# Two Helices Against an SRPBCC Domain

A lone tryptophan on a β-strand, with phenylalanines close by, gives this site its character: flat, aromatic and greasy. Around it lie a proline-rich loop, a helix carrying acids, and a few exposed basic residues.

The target is a bacterial SRPBCC domain-containing protein, from a fold family known for its deep hydrophobic cavity. The binder is a 63-residue minibinder whose two helices lie across the site.

Target sequence: MTREFNAGLDLVWDAFTKAELLDQWVAPKPLTAKTKYMNFEEGGKRFYAMVMPDGGEERWSIQEFSAIHPKTDFKMYNCFADADENPQLPGSDWSYTFSTANGRTTVKISIYNESFERMEMILEGFKLGFTASLENLEELLAAKS

Starting binder: SRLSPAGRRRQARDLRRLRAHAQMQMALAYPQVLRSPDLEQGIRELIGLRDFFVRAIRYLRAQ

The tryptophan is the target's W94, and the binder's L28 packs on it from helix 1. Every structure here is computed, and so is every outcome: a shift in binding means a shift in how a structure prediction model scores that variant's interface. Nothing has been measured, and whether any design really binds is unknown.

Each round changes two binder residues in the best design so far, called the reference.

## The proline loops and the aromatic strand

Q: Round 1 tries R35->W/A56->V. R35, near the end of helix 1, packs on the target's P90; A56, on helix 2, packs on L31 and M52. Does more bulk help at both places?

A: The variant ranks much lower, and the reference stays. The model settles on no confident placement, so there are no new contacts to interpret. Added bulk at two close-packed positions may be to blame, but the pair can't say which one matters.

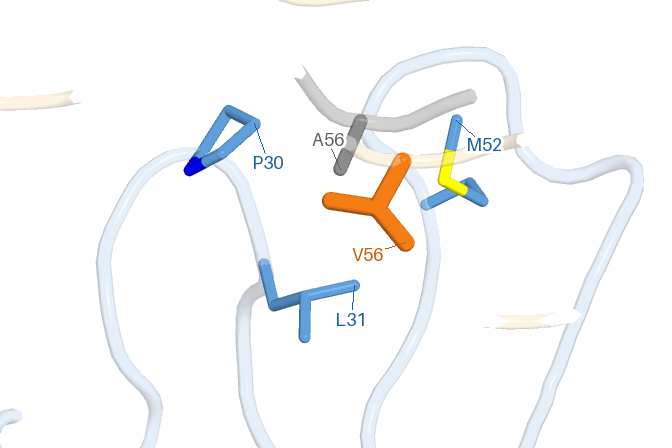
Binder A56->V, old side chain gray and new one orange, beside the target's P30, L31 and M52 in blue. Here and below, any dashes link polar atoms that lie close in one sampled model; the discussion ignores those that don't recur across predictions.

Q: Round 2 pairs H21->N/L28->Y on helix 1. H21 packs on the target's P28 and M50 and hydrogen-bonds to S133. L28 packs on F80, W94 and F126. Can polar groups work here?

A: The change is predicted to be tolerated, with no real shift in rank, so the reference is kept. N21 holds only P28. Y28 keeps F80 and W94, loses F126, and gains hydrogen bonds to N78, W94 and the backbone of N78 and S92. Those new bonds may offset the lost packing.

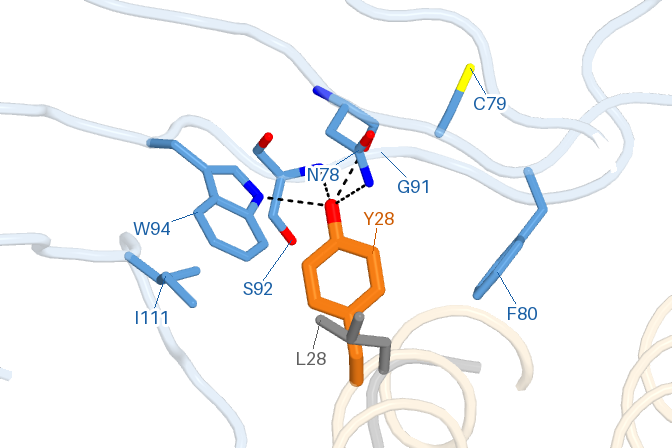
Binder L28->Y beside the target's F80, W94, N78 and S92.

Q: Round 3 makes helix 1 more aromatic with H21->Y/Q23->F. H21 has the contacts just described; Q23 only grazes the target's G125 and L128. Is there room for two rings?

A: Predicted affinity falls, and the mutations are dropped. Y21 still packs on P28 and M50 but loses the S133 bond, while F23 meets only G125. Elsewhere, Q25, Y30 and V33 each lose a packing contact. A large ring resting on a glycine probably gains too little to pay for that.

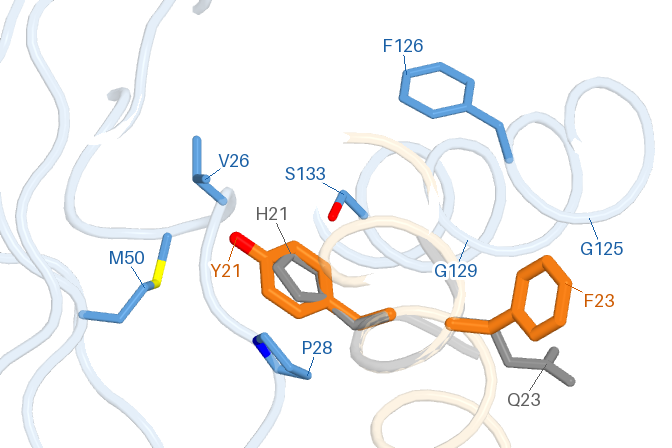
Binder H21->Y/Q23->F near the target's P28, M50, G125 and S133.

Q: Round 4 moves to helix 2 with Q41->H/E45->D. Q41 hydrogen-bonds to the target's Q88, side chain and backbone. E45 forms a salt bridge with R59 and packs on Q88 and L89. Will close relatives do the same jobs?

A: The pair is predicted to weaken binding, so the reference doesn't change. Neither H41 nor D45 keeps a steady contact with the target. Aspartate is shorter than glutamate and may simply fall short, though the loss at position 41 could matter as much.

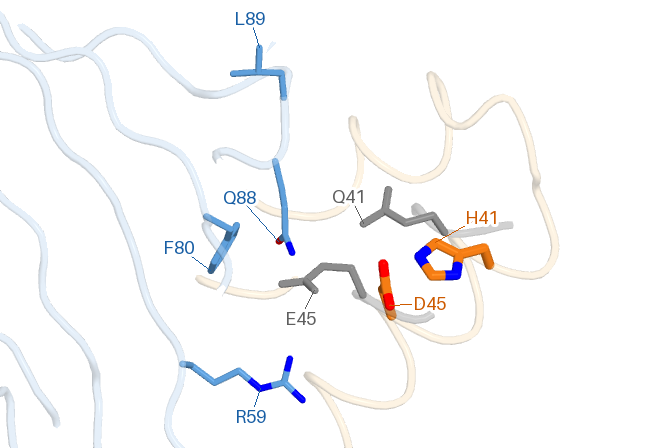
Binder Q41->H/E45->D beside the target's R59, Q88 and L89.

## The F126 helix and the R118 corner

Q: Round 5 tests M24->E/A27->S, both on helix 1. M24 packs on the target's F126, G129 and F130; A27 packs on I122 and F126. What happens when this greasy patch turns more polar?

A: The variant ranks higher, and both mutations are carried forward. E24 packs on the same three residues as M24 did. S27 keeps its packing and adds a hydrogen bond to the backbone of I122, which may contribute, but the contacts don't settle which mutation helps.

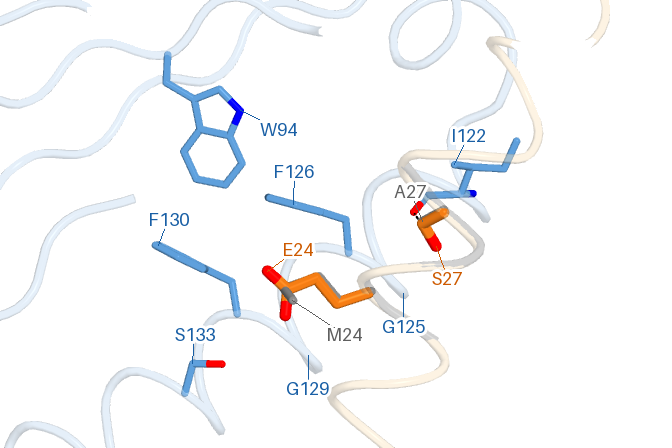
Binder M24->E/A27->S against the target's I122, F126, G129 and F130.

Q: Round 6 keeps E24 and S27 and adds P31->E/Q32->S, further along helix 1. P31 packs on the target's S115, and Q32 on P90. Is a charge welcome here?

A: Yes, by this prediction: binding is expected to strengthen, and E31 and S32 join the reference. E31 now packs on R118 and I122, while S32 touches L89 and P90 and hydrogen-bonds to the backbone of P90. An acid beside the basic R118 is a sensible match, although S32 may share the credit.

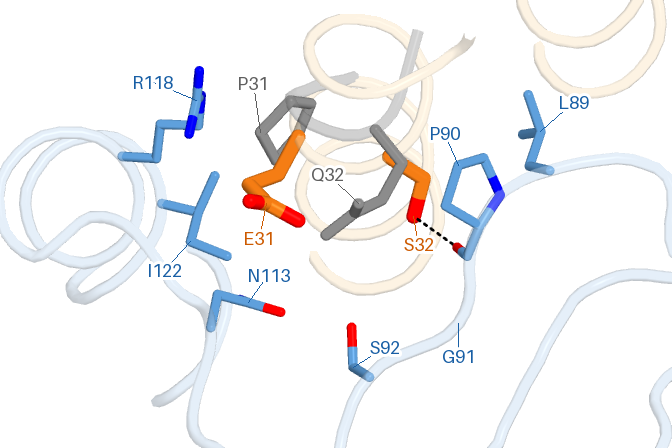
Binder P31->E/Q32->S near the target's L89, P90, R118 and I122.

Q: Round 7 asks whether an aromatic ring could replace that acid, using E31->Y/L60->F. E31 packs on the target's R118 and I122; L60, near the end of helix 2, packs on P30.

A: It ranks lower, and E31 and L60 stay. Y31 keeps both contacts and adds packing and a hydrogen bond to N113, while F60 still packs on P30. More contact with a worse result suggests that the lost negative charge near R118 matters, but the L60 change can't be excluded.

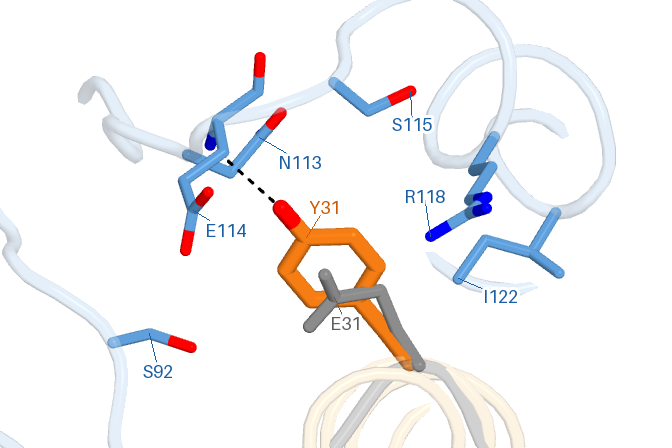
Binder E31->Y beside the target's N113, R118 and I122.

## The charged edges

Q: Round 8 trims and swaps with V33->A/R55->K. V33, on helix 1, packs on the target's L89. R55, on helix 2, forms a salt bridge with E57. How much do these details count?

A: Hardly at all, it seems: predicted affinity is essentially level, and the reference stands. A33 only grazes L89. K55 keeps the salt bridge to E57 and also packs on M52, as expected when one basic residue replaces another.

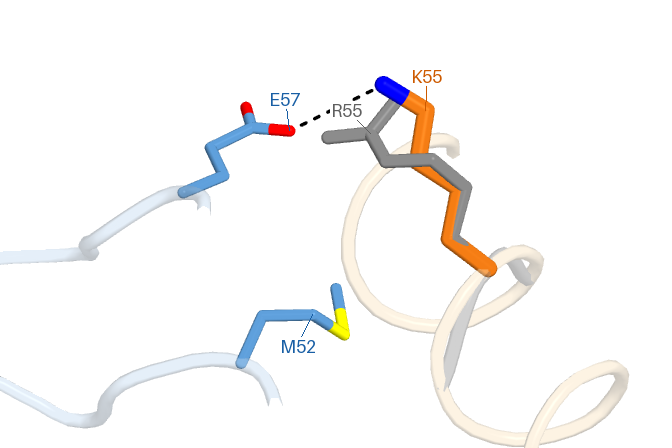
Binder R55->K beside the target's M52 and E57.

Q: Round 9 repeats R55->K, now with Y59->I. Y59, on helix 2, packs on the target's P30 and P53. Does this edge need its ring?

A: Again the pair is predicted to be tolerated, with no clear gain, so it isn't adopted. K55 forms salt bridges with D54 and E57, and I59 packs on P30, M52 and P53. A branched greasy side chain appears to cover the prolines about as well as the tyrosine.

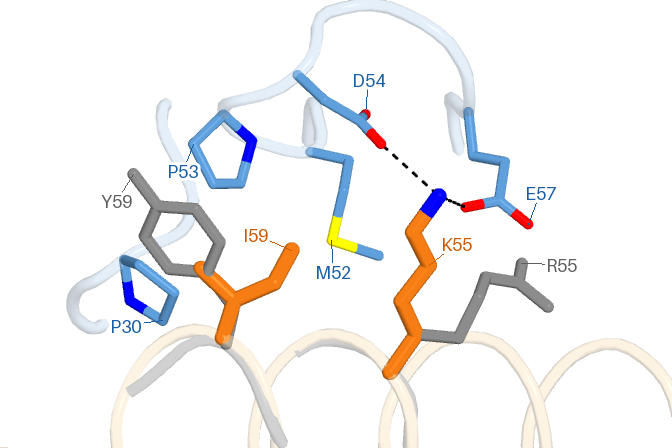
Binder R55->K/Y59->I near the target's P30, M52, P53 and E57.

Q: Round 10 removes charge with R17->L/E45->N. On helix 1, R17 packs on the target's A132, forms salt bridges with E135 and E139, and hydrogen-bonds to N136. E45 packs on Q88 and L89. Can the interface spare them?

A: The double mutation is predicted to impair binding, and the reference is unchanged. L17 keeps only A132, and N45 only Q88. The binder's R13 picks up a salt bridge with E139, but S32 and V33 lose their loop contacts. Losing R17's charge opposite two acids is the likeliest cost.

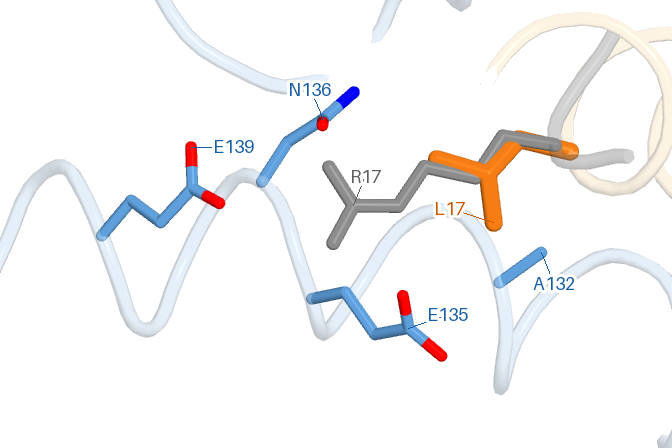
Binder R17->L facing the target's A132, E135, N136 and E139.

## Positions 31 and 24 again

Q: Round 11 tries a greasy residue at 31, with A20->S/E31->V. A20 packs on the target's L128, and E31 on R118 and I122. Would valine suit this corner?

A: Predicted affinity falls sharply, and the reference holds. V31 packs on N113, S115, F116 and I122 but no longer on R118, while S20 barely meets its neighbors. Losing the acid near R118 again fits the result, with some doubt left by A20->S.

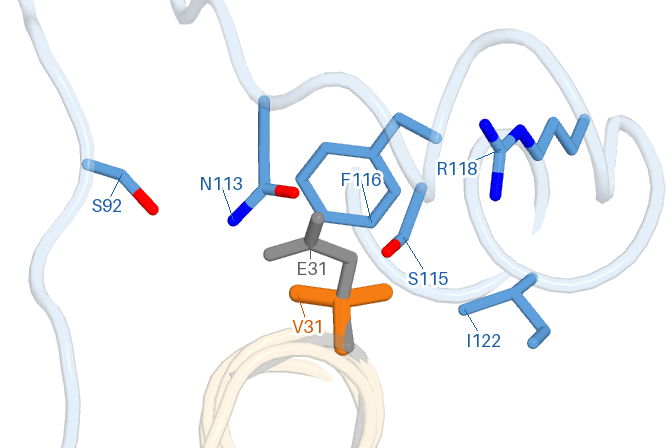
Binder E31->V beside the target's N113, F116, R118 and I122.

Q: Round 12 pairs E31->A/Q41->E. E31 has the same contacts as before, and Q41 hydrogen-bonds to the backbone of the target's Q88. Is a small residue at 31 any better, and does an acid work at 41?

A: The pair is predicted to be strongly damaging and goes no further. A31 packs on F116, with its backbone hydrogen-bonding to S115, and E41 makes no steady contact. The missing charge at 31 is a plausible cause, but the lost Q88 bond may add to it.

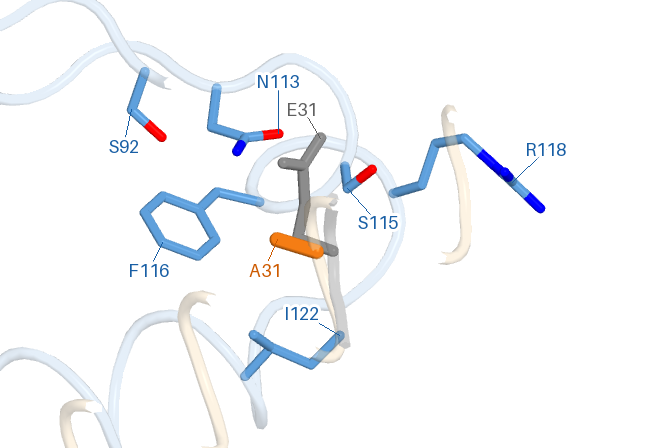
Binder E31->A near the target's S115, F116, R118 and I122.

Q: Round 13 returns the original residue at one position, with E24->M/L60->V. In the reference, E24 packs on the target's F126 and G129, and L60 on P30. Does position 24 need its acid?

A: Apparently not much, since the variant ranks about level and the reference remains. M24 packs on G125, F126, G129 and F130, and V60 still covers P30. Methionine's greasy contacts may make up for the lost polarity.

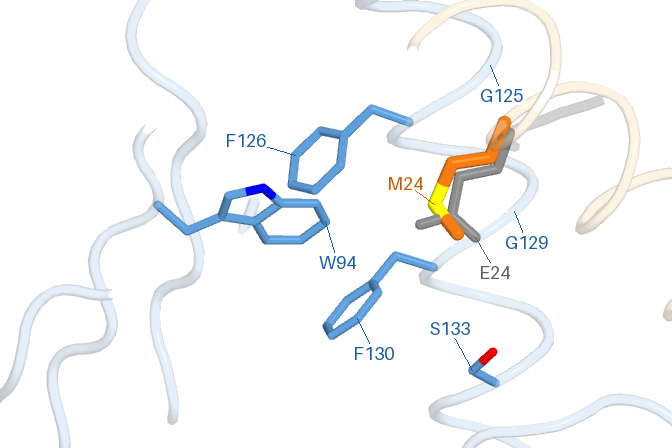
Binder E24->M against the target's G125, F126, G129 and F130.

Q: Round 14 reverses the charge at 24 and adds one on helix 2: E24->K/L49->E. E24 touches the target's F126 and G129; L49 packs on R59 and F80. Could E49 profit from R59?

A: It does find R59, yet the variant ranks lower and is set aside. E49 forms that salt bridge and still touches F80, while K24 packs on F126, G129 and F130. A charged group against aromatic F80 is probably a poor trade for leucine, though K24 may also contribute.

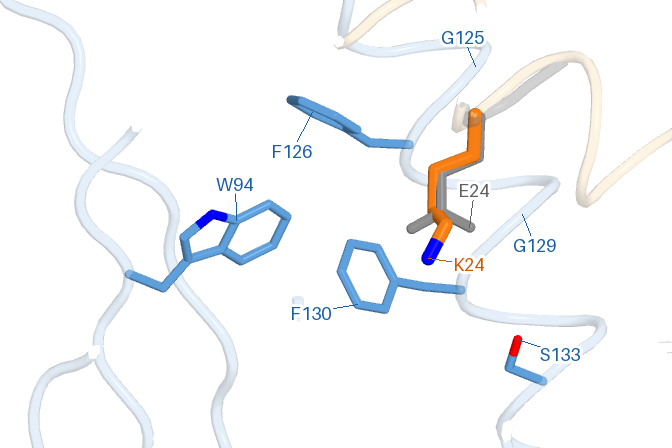
Binder E24->K beside the target's F126, G129 and F130.

## Both ends of the P28–L31 loop

Q: Round 15 combines D14->H/F52->Y. D14, on helix 1, packs on the target's K29. F52, on helix 2, packs on L31, M50, M52, E57 and R59. Can the ring carry a hydroxyl?

A: Binding is predicted to weaken greatly, and the reference stays. H14 still packs on K29. Y52 keeps most of its packing and hydrogen-bonds to the backbone of M50. The contacts don't explain so large a drop; losing D14's negative charge beside K29 is one possibility.

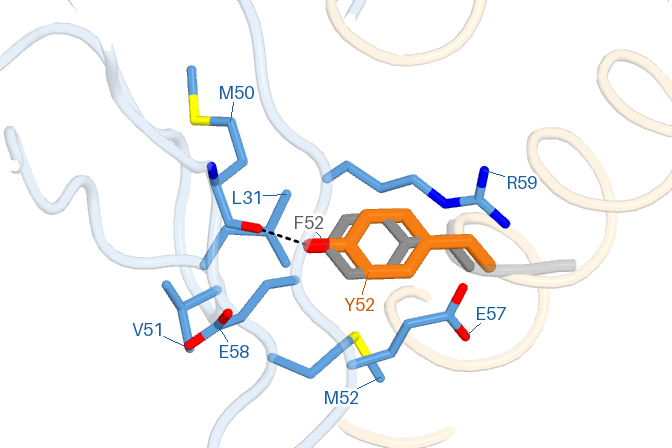
Binder F52->Y among the target's L31, M50, M52, E57 and R59.

Q: Round 16 tests H21->F/G48->A. H21 packs on the target's P28, and the backbone of G48, on helix 2, hydrogen-bonds to R59. Are the imidazole and the glycine needed?

A: Predicted affinity barely moves, so neither mutation is taken up. F21 packs on P28 and M50. A48 loses the backbone bond, but the binder's E45 gains a salt bridge with R59, which may balance the account.

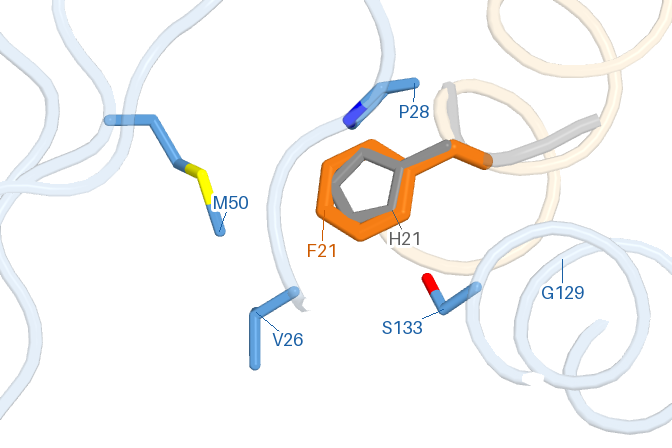
Binder H21->F beside the target's P28 and M50.

Q: Round 17 enlarges two small residues: S27->W/A56->L. S27 lies lightly against the target's I122 and G125; A56 packs on P30, L31 and M52. Will filling space pay?

A: The variant ranks far lower and is rejected. W27 packs on M121, and L56 adds P53 to its contacts. Meanwhile L18, L28 and L49 lose packing on P30, W94 and F80. Tryptophan is probably too large for a position this close to the target's helix.

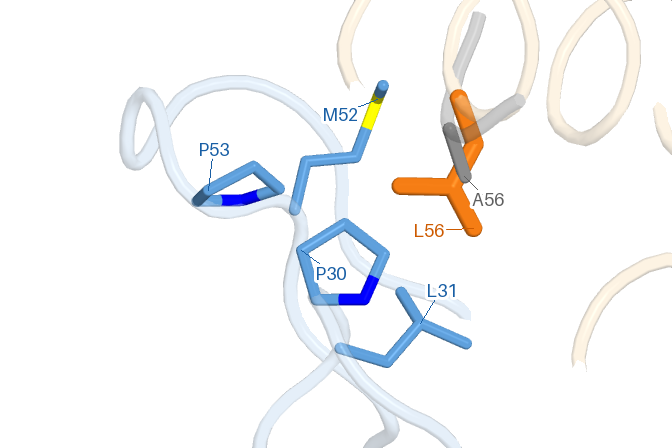
Binder A56->L beside the target's P30, L31, M52 and P53.

Q: Round 18 places A29->P/L34->F on helix 1. A29 packs on the target's F80, and L34 on R118. Can the helix accept both?

A: The pair is predicted to be severely damaging, and the reference is kept. No confident placement emerges, so there are no contacts to compare. Proline tends to disrupt a helix, which makes A29->P the likelier culprit, though not a proven one.

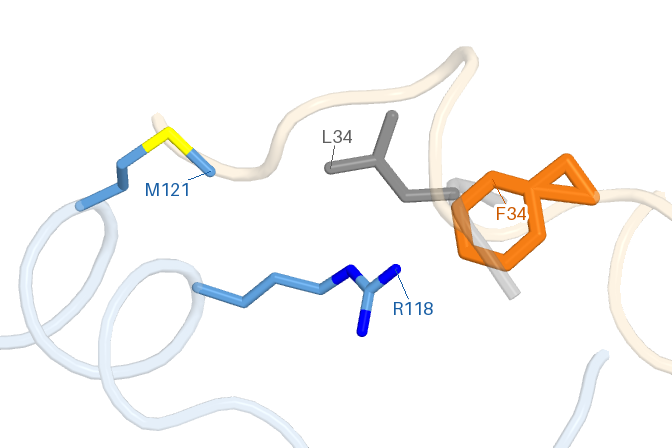
Binder L34->F, laid onto the earlier design's pose, near the target's R118 and M121.

## The final design

The best design overall is the reference set in round 6, carrying M24->E, A27->S, P31->E and Q32->S. It ranks far higher than the start, and its interface is predicted with confidence.

Final binder: SRLSPAGRRRQARDLRRLRAHAQEQMSLAYESVLRSPDLEQGIRELIGLRDFFVRAIRYLRAQ

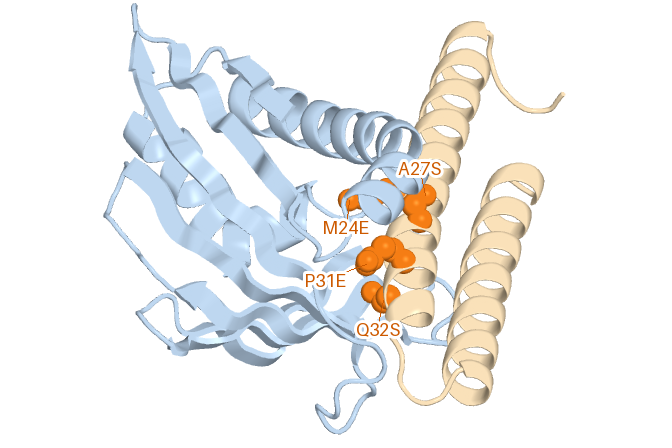
The whole complex, target pale blue and binder pale orange, with the four changed side chains as orange spheres.

## What this target wants from a binder

The predictions favor a greasy center with charges matched around it. L28 and A29 on helix 1, with L49 on helix 2, cover F80 and W94. Tyrosine at 28 looks acceptable, while glutamate at 49 came in a losing pair. Position 27 favors a small side chain, and proline at 29 is best avoided.

Charge matters most clearly at position 31, where glutamate sits near the target's R118. Tyrosine, valine and alanine all came with losses there, each alongside another mutation. Arginine at 17 suits the acids E135 and E139, and D14 suits K29, though each was tested only once and in a pair. At 55, either arginine or lysine can answer E57.

Around the proline loops, F52 and A56 are best left alone: every pair that altered them ranked much lower. Positions 21 and 59 look more forgiving, and 60 accepts valine. Near Q88, the predictions favor keeping Q41 and E45, since no replacement there came without a loss.

Position 24 takes glutamate or methionine, so its acid isn't clearly the source of the gain in round 5. The broader caution is that added contacts did not reliably bring a better rank: size and charge have to suit the spot.